Engineer: What is the target?

Analyst: A VapC family toxin from a type II toxin-antitoxin system of Microbacterium. The site spans helical surfaces and an adjoining loop.

Engineer: The target sequence is MIYVDSCLVIYAVERDDETGDRARAALSATDTPLATSPLVMLEALVKPMRDADAEAQVRMWSAFDQFELLPVDADAYLDAALLRARHRSLRTADALHLAVARHAGCTALWTNDSRLAEASGGLAVDVIRAG

The starting design, a 63-residue minibinder, is MSLEEELEELKDQVKENLEKIADIFDSGPDDADSAAAIFRRLNRIVELHKQIKAVKRKIAEEQ

The two are predicted to dock like this:
């Protein structure tokens, strides 16, 4: 099972350029089950909701059909704090994505952030630039 | 209630939970009650998403 971070979902829905094309290609190229978390829904839907952008909301809702949502529990939050203590450049959201993916036993975390890839011990893969 | 109405109700519940989580982050309370509310709502969103996918599958089967 592959965990997909918020940037990939958002780019796949919103970007019409090469970055969007690479995000969409990565998501369509695998037979492996895709997963994400309600944290990604928060990052992807709150802005369209606050902007009252009904079309953006419809597109985001459609994108989440392909994902299983993984829980975010207290243990994942504690693991994310430990990751940030060890990797000071790692943002809270990135640490949470990595912690959720590890806790669920995901075999990869797909991202566009090479810093997350370096911090992850090989779990996270930058599929936008590597692809 | 029709499948389409059920789908919209489930989506509204997801949006309500997302709005409440966002409000907690915006206001900045960091006590144990706020943390528990966030985790409860995240877990609720996971369950609602399963129900949404099931309803969408039923709608597709009816077409």
């Amino acid at each position: 099972m592959i965990y997909v971070d918020s940037c990939l979902v958002i780019y796949a829905v919103e970007r019409d350029d090469e970055t969007g094309d690479r995000a969409r290609a990565a998501l369509s190229a695998t037979d492996t089950p895709l997963a994400t978390s309600p944290l990604v829904m928060l990052e992807a839907l709150v802005k369209p909701m606050r902007d009252a952008d009904a079309e953006a909301q419809v597109r985001m809702w459609s994108a989440f059909d392909q994902f299983e949502l993984l829980p975010v529990d207290a243990d994942a939050y504690l693991d994310a704090a430990l990751l940030r203590a060890r990797h000071r450049s790692l943002r809270t959201a990135d640490a949470l994505h990595l912690a959720v993916a590890r806790h669920a036993g995901c075999t990869a975390l797909w991202t566009n952030d090479s810093r997350l890839a370096e911090a992850s011990g090989g779990l996270a893969v930058d599929v936008i630039r590597a692809g | 209630m029709s499948l389409e109405e059920e789908l919209e109700e489930l989506k509204d519940q997801v949006k309500e939970n997302l709005e409440k989580i966002a409000d907690i982050f915006d206001s900045g309370p960091d006590d144990a009650d706020s943390a528990a509310a966030i985790f409860r709502r995240l877990n609720r969103i996971v369950e609602l998403h399963k129900q949404i996918k099931a309803v969408k599958r039923k709608i597709a089967e009816e077409q």

Analyst: Its two helices face the site. All structures and binding outcomes here come from computation, not measurement. Mutated positions are always the binder's, and the residues they contact are the target's. Each trial is compared with the parent sequence, the best design so far.

Engineer: The first trial has V to A at position 14, L to F at 18, D to A at 26 and F to Y at 39. V14 touches W61, L18 sits among M41, L42, L45 and M49, D26 pairs with R50, and F39 covers V72, D73 and Y77. What's this likely to do to binding?

Analyst: Likely diminish it greatly. No reliable complex emerges, so the cause is uncertain, though a ring at 18 may crowd its neighbors.

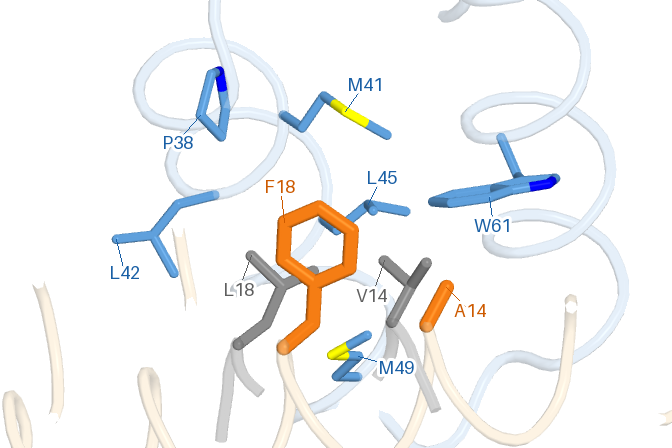
L to F at 18 and V to A at 14 near target L42, L45, M49 and W61, with old side chains gray, new ones orange and target residues blue. Here and below, any dashes link polar atoms that lie close in one sampled model; the description keeps to bonds found in a majority of the models.

Engineer: Take E to D at position 19, A to G at 22, H to D at 49 and I to M at 52. The originals touch M49, V46, F64 and L69, and W61, respectively; H49 also hydrogen-bonds to the F64 and F67 backbone. Is predicted binding worse or better?

Analyst: Worse. Binder D49 retains only L69, and D19 and G22 merely graze the target. Reduced packing probably contributes, and glycine can destabilize a helix.

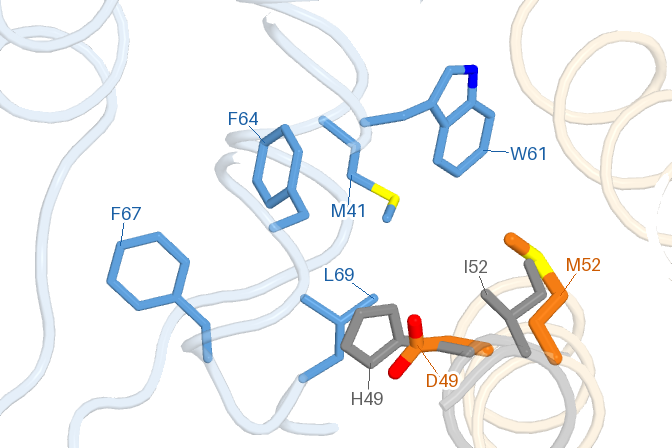
H to D at 49 and I to M at 52, with target W61, F64, F67 and L69.

Engineer: Consider K to Y at position 15, I to T at 38 and F to I at 39. K15 touches M49, I38 has no stable partner, and F39 reaches Y77. True or false: these strengthen modelled binding.

Analyst: False; it is essentially unchanged. Y15 lies against L45, M49 and W61 and hydrogen-bonds to Q57 and W61, while T38 and I39 touch Y77. The contacts don't explain why no gain follows.

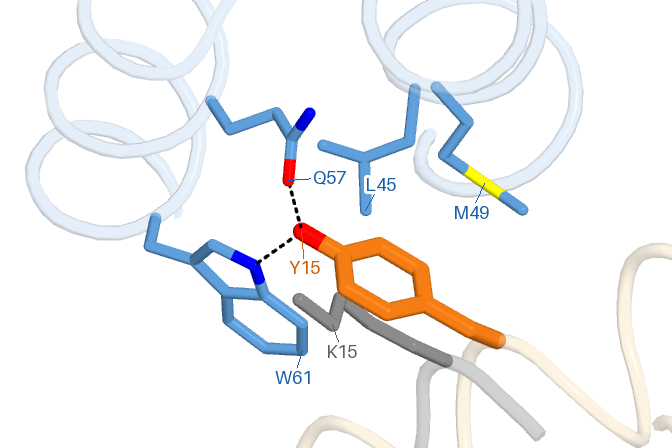
K to Y at 15, with target L45, M49, Q57 and W61.

Engineer: Tell me whether predicted affinity rises or falls with K to Q at position 11, L to I at 18 and E to W at 19. K11 touches W61, L18 the patch around L45, and E19 M49.

Analyst: It rises, and this becomes the parent sequence. Q11 keeps W61, I18 holds L42, L45 and M49, and W19 spans M49 and R50. Binder H49 now reaches M41 in place of residue 18. Tryptophan's broad ring may help, but no mutation is isolated.

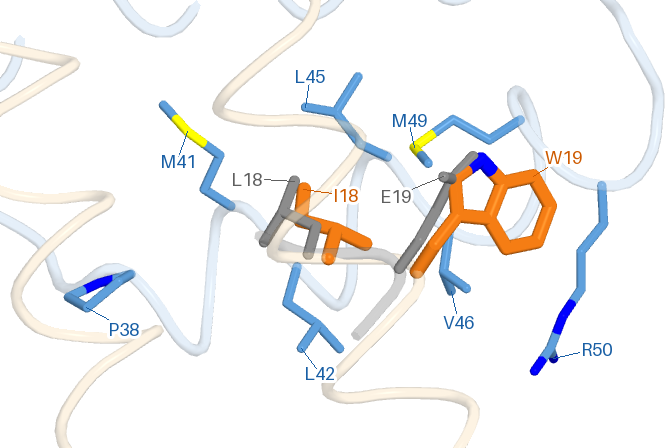
L to I at 18 and E to W at 19, with target L42, L45, M49 and R50.

Engineer: Next are L to M at position 42, N to V at 43, H to M at 49 and K to M at 53. Binder L42 touches P38 and V72; the others hydrogen-bond to the backbone of V72 or F67. Should the variant keep, gain or lose binding?

Analyst: It is likely to lose much of it, with no dependable pose. Three nonpolar replacements cannot supply those hydrogen bonds, which may leave the target's loop unanchored.

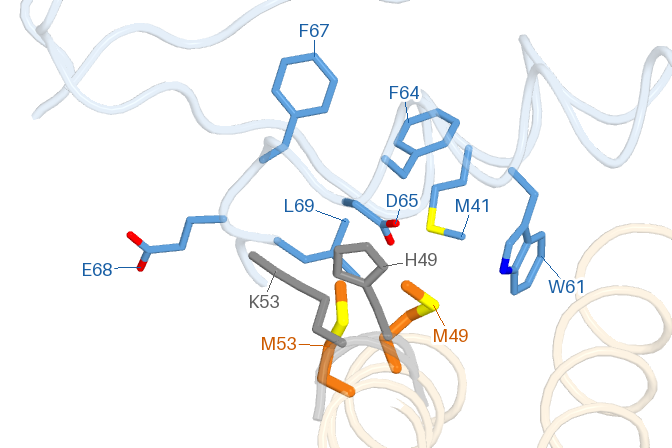
H to M at 49 and K to M at 53, with target F64, F67 and L69.

Engineer: What are I to L at position 18, W to H at 19 and N to A at 43 likely to do? I18 touches L42, L45 and M49, W19 covers M49 and R50, and N43 bonds to V72.

Analyst: Likely weaken binding sharply. L18 regains M41, but H19 loses R50 and A43 has no lasting contact. Leucine serves in the starting design, so the other two are more suspect.

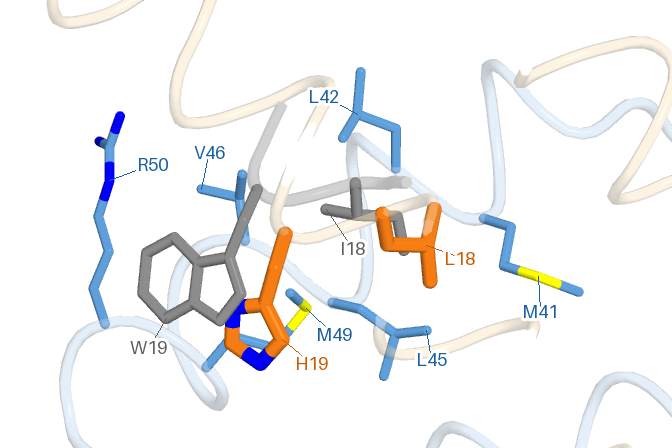
I to L at 18 and W to H at 19, with target M41, M49 and R50.

Engineer: Is predicted binding worse or better with S to T at position 2, I to M at 18 and H to Q at 49? S2 has no regular partner, I18 meets the L45 patch, and H49 touches M41, F64 and L69.

Analyst: Much worse, without a credible complex. Flexible methionine may fit the patch less well than branched isoleucine, though that is conjecture.

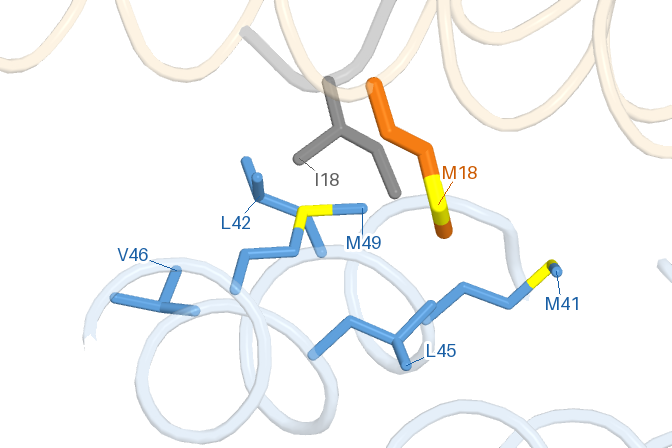
I to M at 18, with target L42, L45 and M49.

Engineer: Take K to Y at position 15, I to F at 18, W to L at 19 and H to Q at 49. The first three share M49, K15 bonds to Q57, and H49 to F67. True or false: modelled binding strengthens.

Analyst: False; it gets far weaker, and the binder finds no settled placement. This is the second such result involving phenylalanine at 18, suggesting limited room.

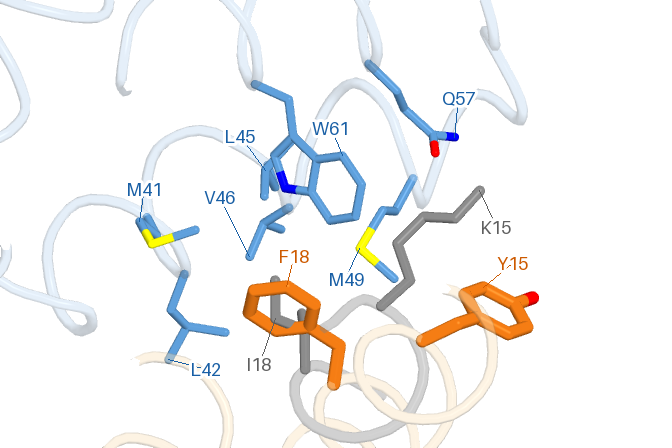
I to F at 18 and K to Y at 15, with target L45, M49 and W61.

Engineer: Does predicted affinity rise or fall with Q to H at position 11, W to F at 19, L to V at 42 and I to M at 52? Q11 and I52 touch W61, W19 covers M49 and R50, and binder L42 meets P38 and V72.

Analyst: It falls steeply, leaving no trustworthy pose. Valine may be too short to bridge P38 and V72.

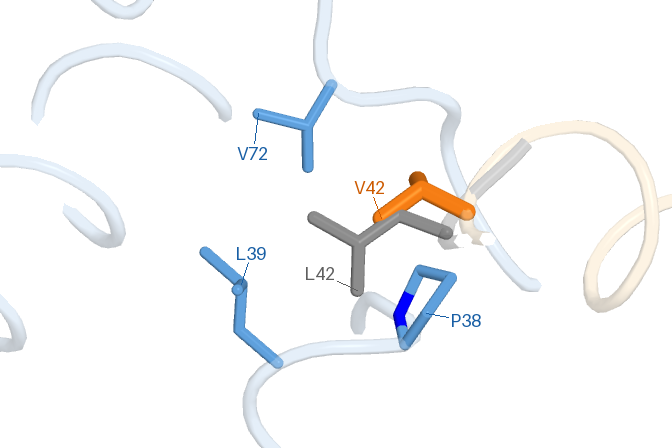
L to V at 42, with target P38, L39 and V72.

Engineer: Consider D to I at position 26, N to Q at 43, K to Y at 53 and K to E at 56. D26 and K56 form salt bridges with R50 and D65; N43 and K53 bond to the loop backbone. Should binding hold, grow or drop?

Analyst: It is expected to drop severely, with no convincing complex. Neither salt bridge can survive, and E56 would probably repel target D65.

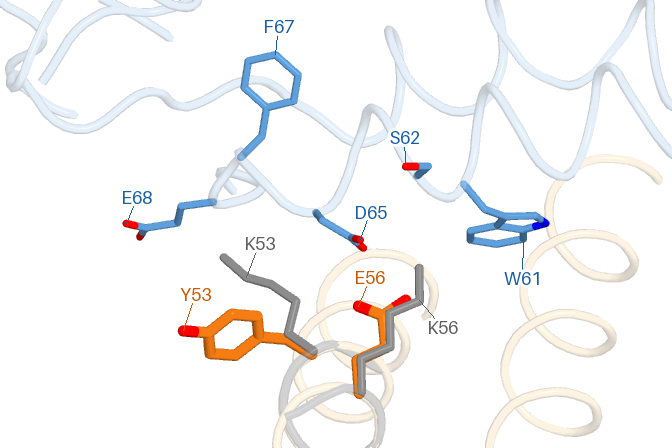
K to E at 56 and K to Y at 53, overlaid on the parent's pose near target D65, F67 and E68.

Engineer: What are K to Y at position 15, A to K at 22, F to I at 39 and K to R at 53 likely to do? K15 contacts M49 and Q57, A22 brushes V46 and R50, F39 covers V72 and Y77, and K53 bonds to F67.

Analyst: Likely enhance binding, making this the parent sequence. Y15 nestles among L45, M49, Q57 and W61, hydrogen-bonding to the last two. R53 pairs with E68 and bonds to the D65 backbone. I39 touches A74 and Y77, and binder A35 and I38 also reach Y77. These gains apparently outweigh losing D26's salt bridge and placing K22, which touches V46, near positive R50. Y15 and I39 bring no gain in the third trial, so context seems to matter.

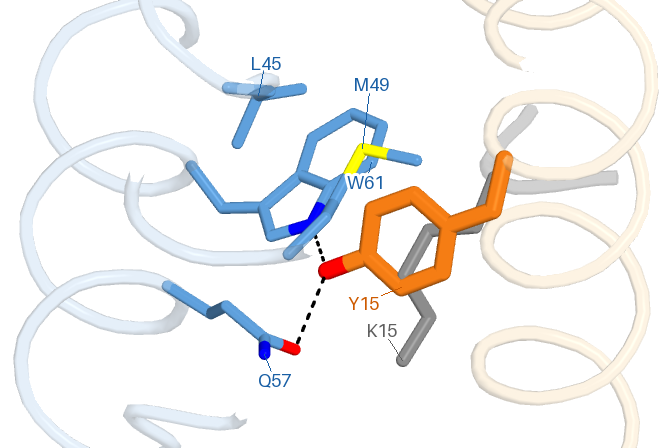
K to Y at 15, with target L45, M49, Q57 and W61.

Engineer: Is predicted binding worse or better with I to R at position 18, K to R at 22 and N to Q at 43? The originals contact the L45 patch, V46 and the V72 backbone, respectively.

Analyst: Far worse, with no reliable docking. Burying arginine's charge among nonpolar side chains is probably costly.

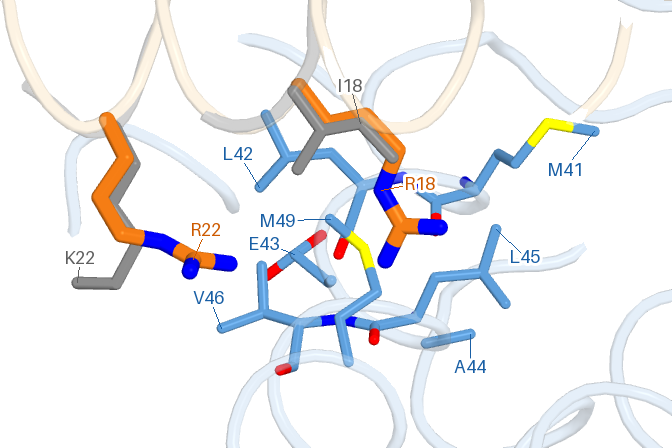
I to R at 18 and K to R at 22, overlaid on the parent's pose near target L42, L45 and V46.

Engineer: Take Q to E at position 11, Y to M at 15 and I to V at 18. Q11 touches W61, Y15 bonds to Q57 and W61, and I18 reaches L45. True or false: modelled binding strengthens.

Analyst: False; it weakens greatly. E11 keeps W61, but M15 makes neither hydrogen bond, and both M15 and V18 lose L45. The smaller side chains seem to underfill this patch.

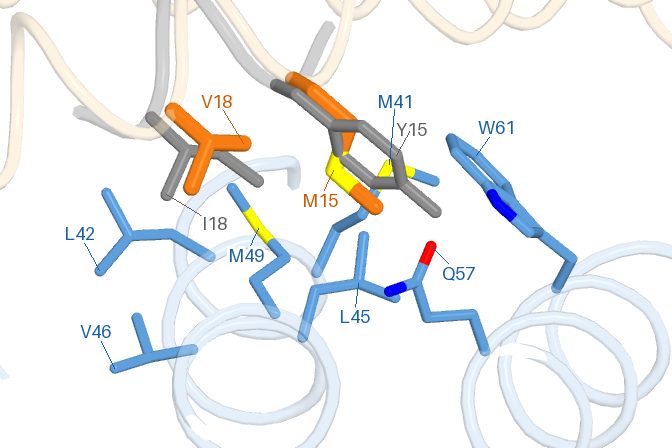
Y to M at 15 and I to V at 18, with target L45, Q57 and W61.

Engineer: Does predicted affinity rise or fall with Q to N at position 11, K to F at 22, L to V at 42 and I to A at 52? Q11 and I52 touch W61, K22 touches V46, and binder L42 meets P38, L39 and V72.

Analyst: It falls a long way, and the pose is unresolved. Three side chains shrink, plausibly leaving gaps at W61 and P38.

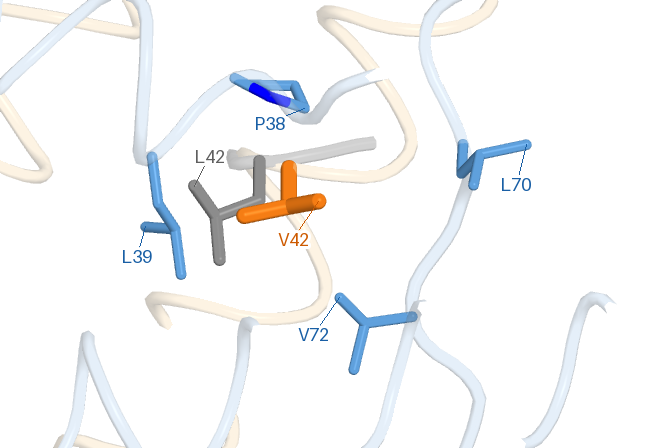
L to V at 42, with target P38, L39 and V72.

Engineer: Next are W to L at position 19, H to Q at 49 and R to K at 53. W19 covers M49 and R50, H49 bonds to F64 and F67, and R53 pairs with E68. Should the variant keep, gain or lose binding?

Analyst: Likely keep it; the parent sequence stays. L19 holds M49, and Q49 holds M41 and L69 without the hydrogen bonds. K53 bonds to the D65 and F67 backbone, perhaps compensating. Q49 is therefore unlikely to explain the seventh and eighth trials alone.

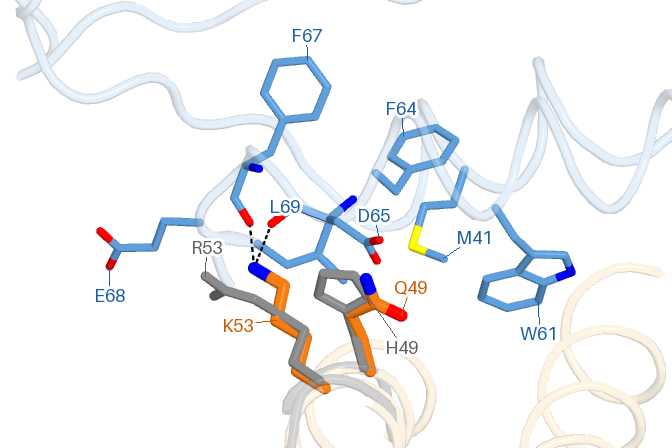
H to Q at 49 and R to K at 53, with target D65, F67, E68 and L69.

Engineer: What are I to D at position 21, V to I at 46 and R to L at 53 likely to do? I21 touches L42, binder V46 meets P38 and L69, and R53 engages D65 and E68.

Analyst: Likely diminish binding. I46 adds P71, but D21 hardly reaches L42, L53 only rests on D65, and binder A35 and I38 leave Y77. Charge on a nonpolar patch and leucine on an acidic one are probably both mismatches.

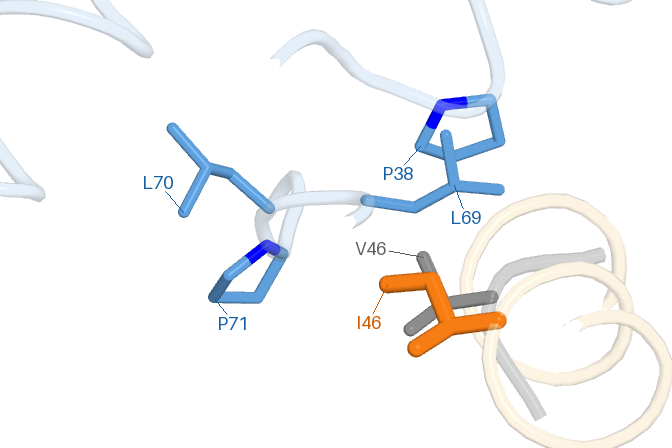
V to I at 46, with target P38, L69 and P71.

Engineer: Is predicted binding worse or better with I to E at position 18, A to S at 35, I to L at 39 and R to S at 53? I18 meets the L45 patch, A35 and I39 touch Y77, and R53 pairs with E68.

Analyst: Much worse, with no believable complex. Negative charge at 18 appears as unwelcome as positive, and serine cannot form the salt bridge.

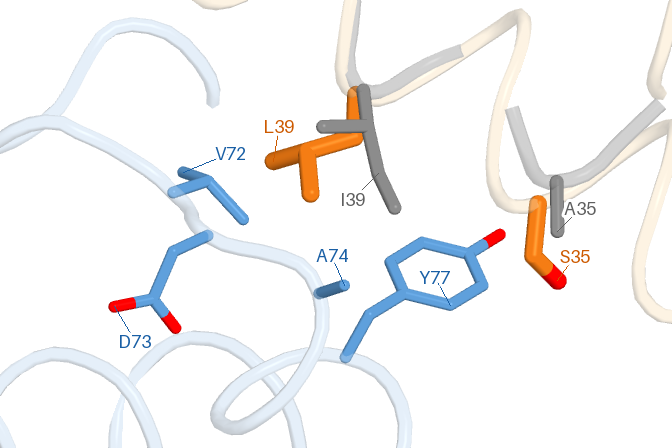
I to L at 39 and A to S at 35, overlaid on the parent's pose near target A74 and Y77.

Engineer: Consider Y to M at position 15, I to M at 21, L to I at 42 and H to L at 49. Y15 and H49 make hydrogen bonds, I21 touches L42, and binder L42 meets P38, L39 and V72. True or false: modelled binding strengthens.

Analyst: False; it gets far weaker. M21 adds P38, I42 trades L39 for P71, and L49 adds W61. Yet the hydrogen bonds at 15 and 49 vanish, as does R53's to D65, and packing evidently doesn't replace them.

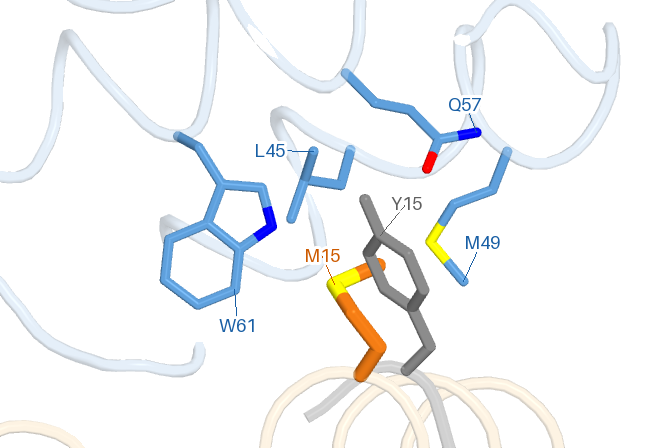
Y to M at 15, with target L45, M49, Q57 and W61.

Engineer: Does predicted affinity rise or fall with Y to F at position 15, I to T at 21, A to G at 35 and I to V at 45? Y15 bonds to Q57 and W61; the others touch L42, Y77 and P38, respectively.

Analyst: It falls sharply. T21 and V45 keep their partners, G35 skims Y77, and R53 loses E68. F15 still packs well but lacks the hydrogen-bonding hydroxyl, a plausible part of the loss.

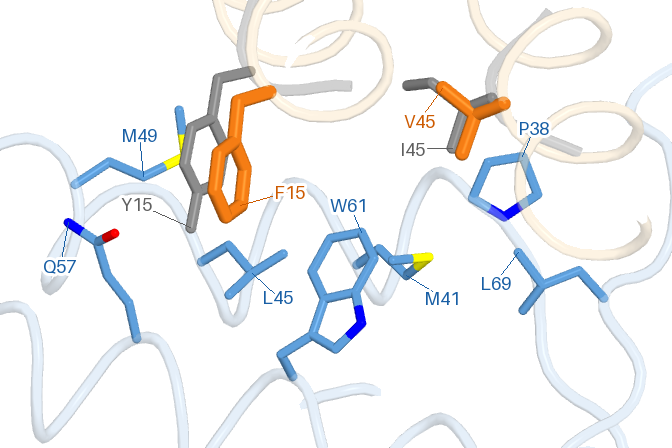
Y to F at 15 and I to V at 45, with target P38, Q57 and W61.

Engineer: Which design is best overall?

Analyst: The one combining the fourth and eleventh trials, with a confidently modelled interface and far better predicted binding than the start: MSLEEELEELQDQVYENIWKIKDIFDSGPDDADSAAAIIRRLNRIVELHKQIRAVKRKIAEEQ

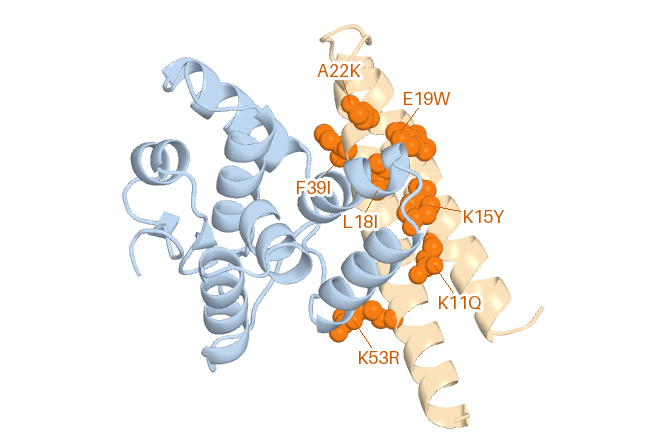
The final complex, with the target pale blue, the binder pale orange and changed side chains as orange spheres.

Engineer: What does this target want from a binder?

Analyst: Mutations always come in groups here, so individual roles are inferred. On the first helix, the predictions favor tyrosine at 15, whose ring packs while its hydroxyl can bond to Q57 and W61. They favor isoleucine at 18 and 21 against the nonpolar patch around target L42, and tryptophan or leucine at 19 over M49.

On the second helix, they favor leucine at 42 against P38 and V72, asparagine at 43 for the V72 backbone, and nonpolar contacts from 35, 38 and 39 to Y77 and from 52 to W61. Histidine or glutamine suits 49, and basic side chains at 53 and 56 complement the acidic stretch around D65 and E68.

They disfavor charge or a bulky ring at 18, shrinking the nonpolar contacts, glycine in the helices, and trading hydrogen-bonding side chains for purely hydrophobic ones.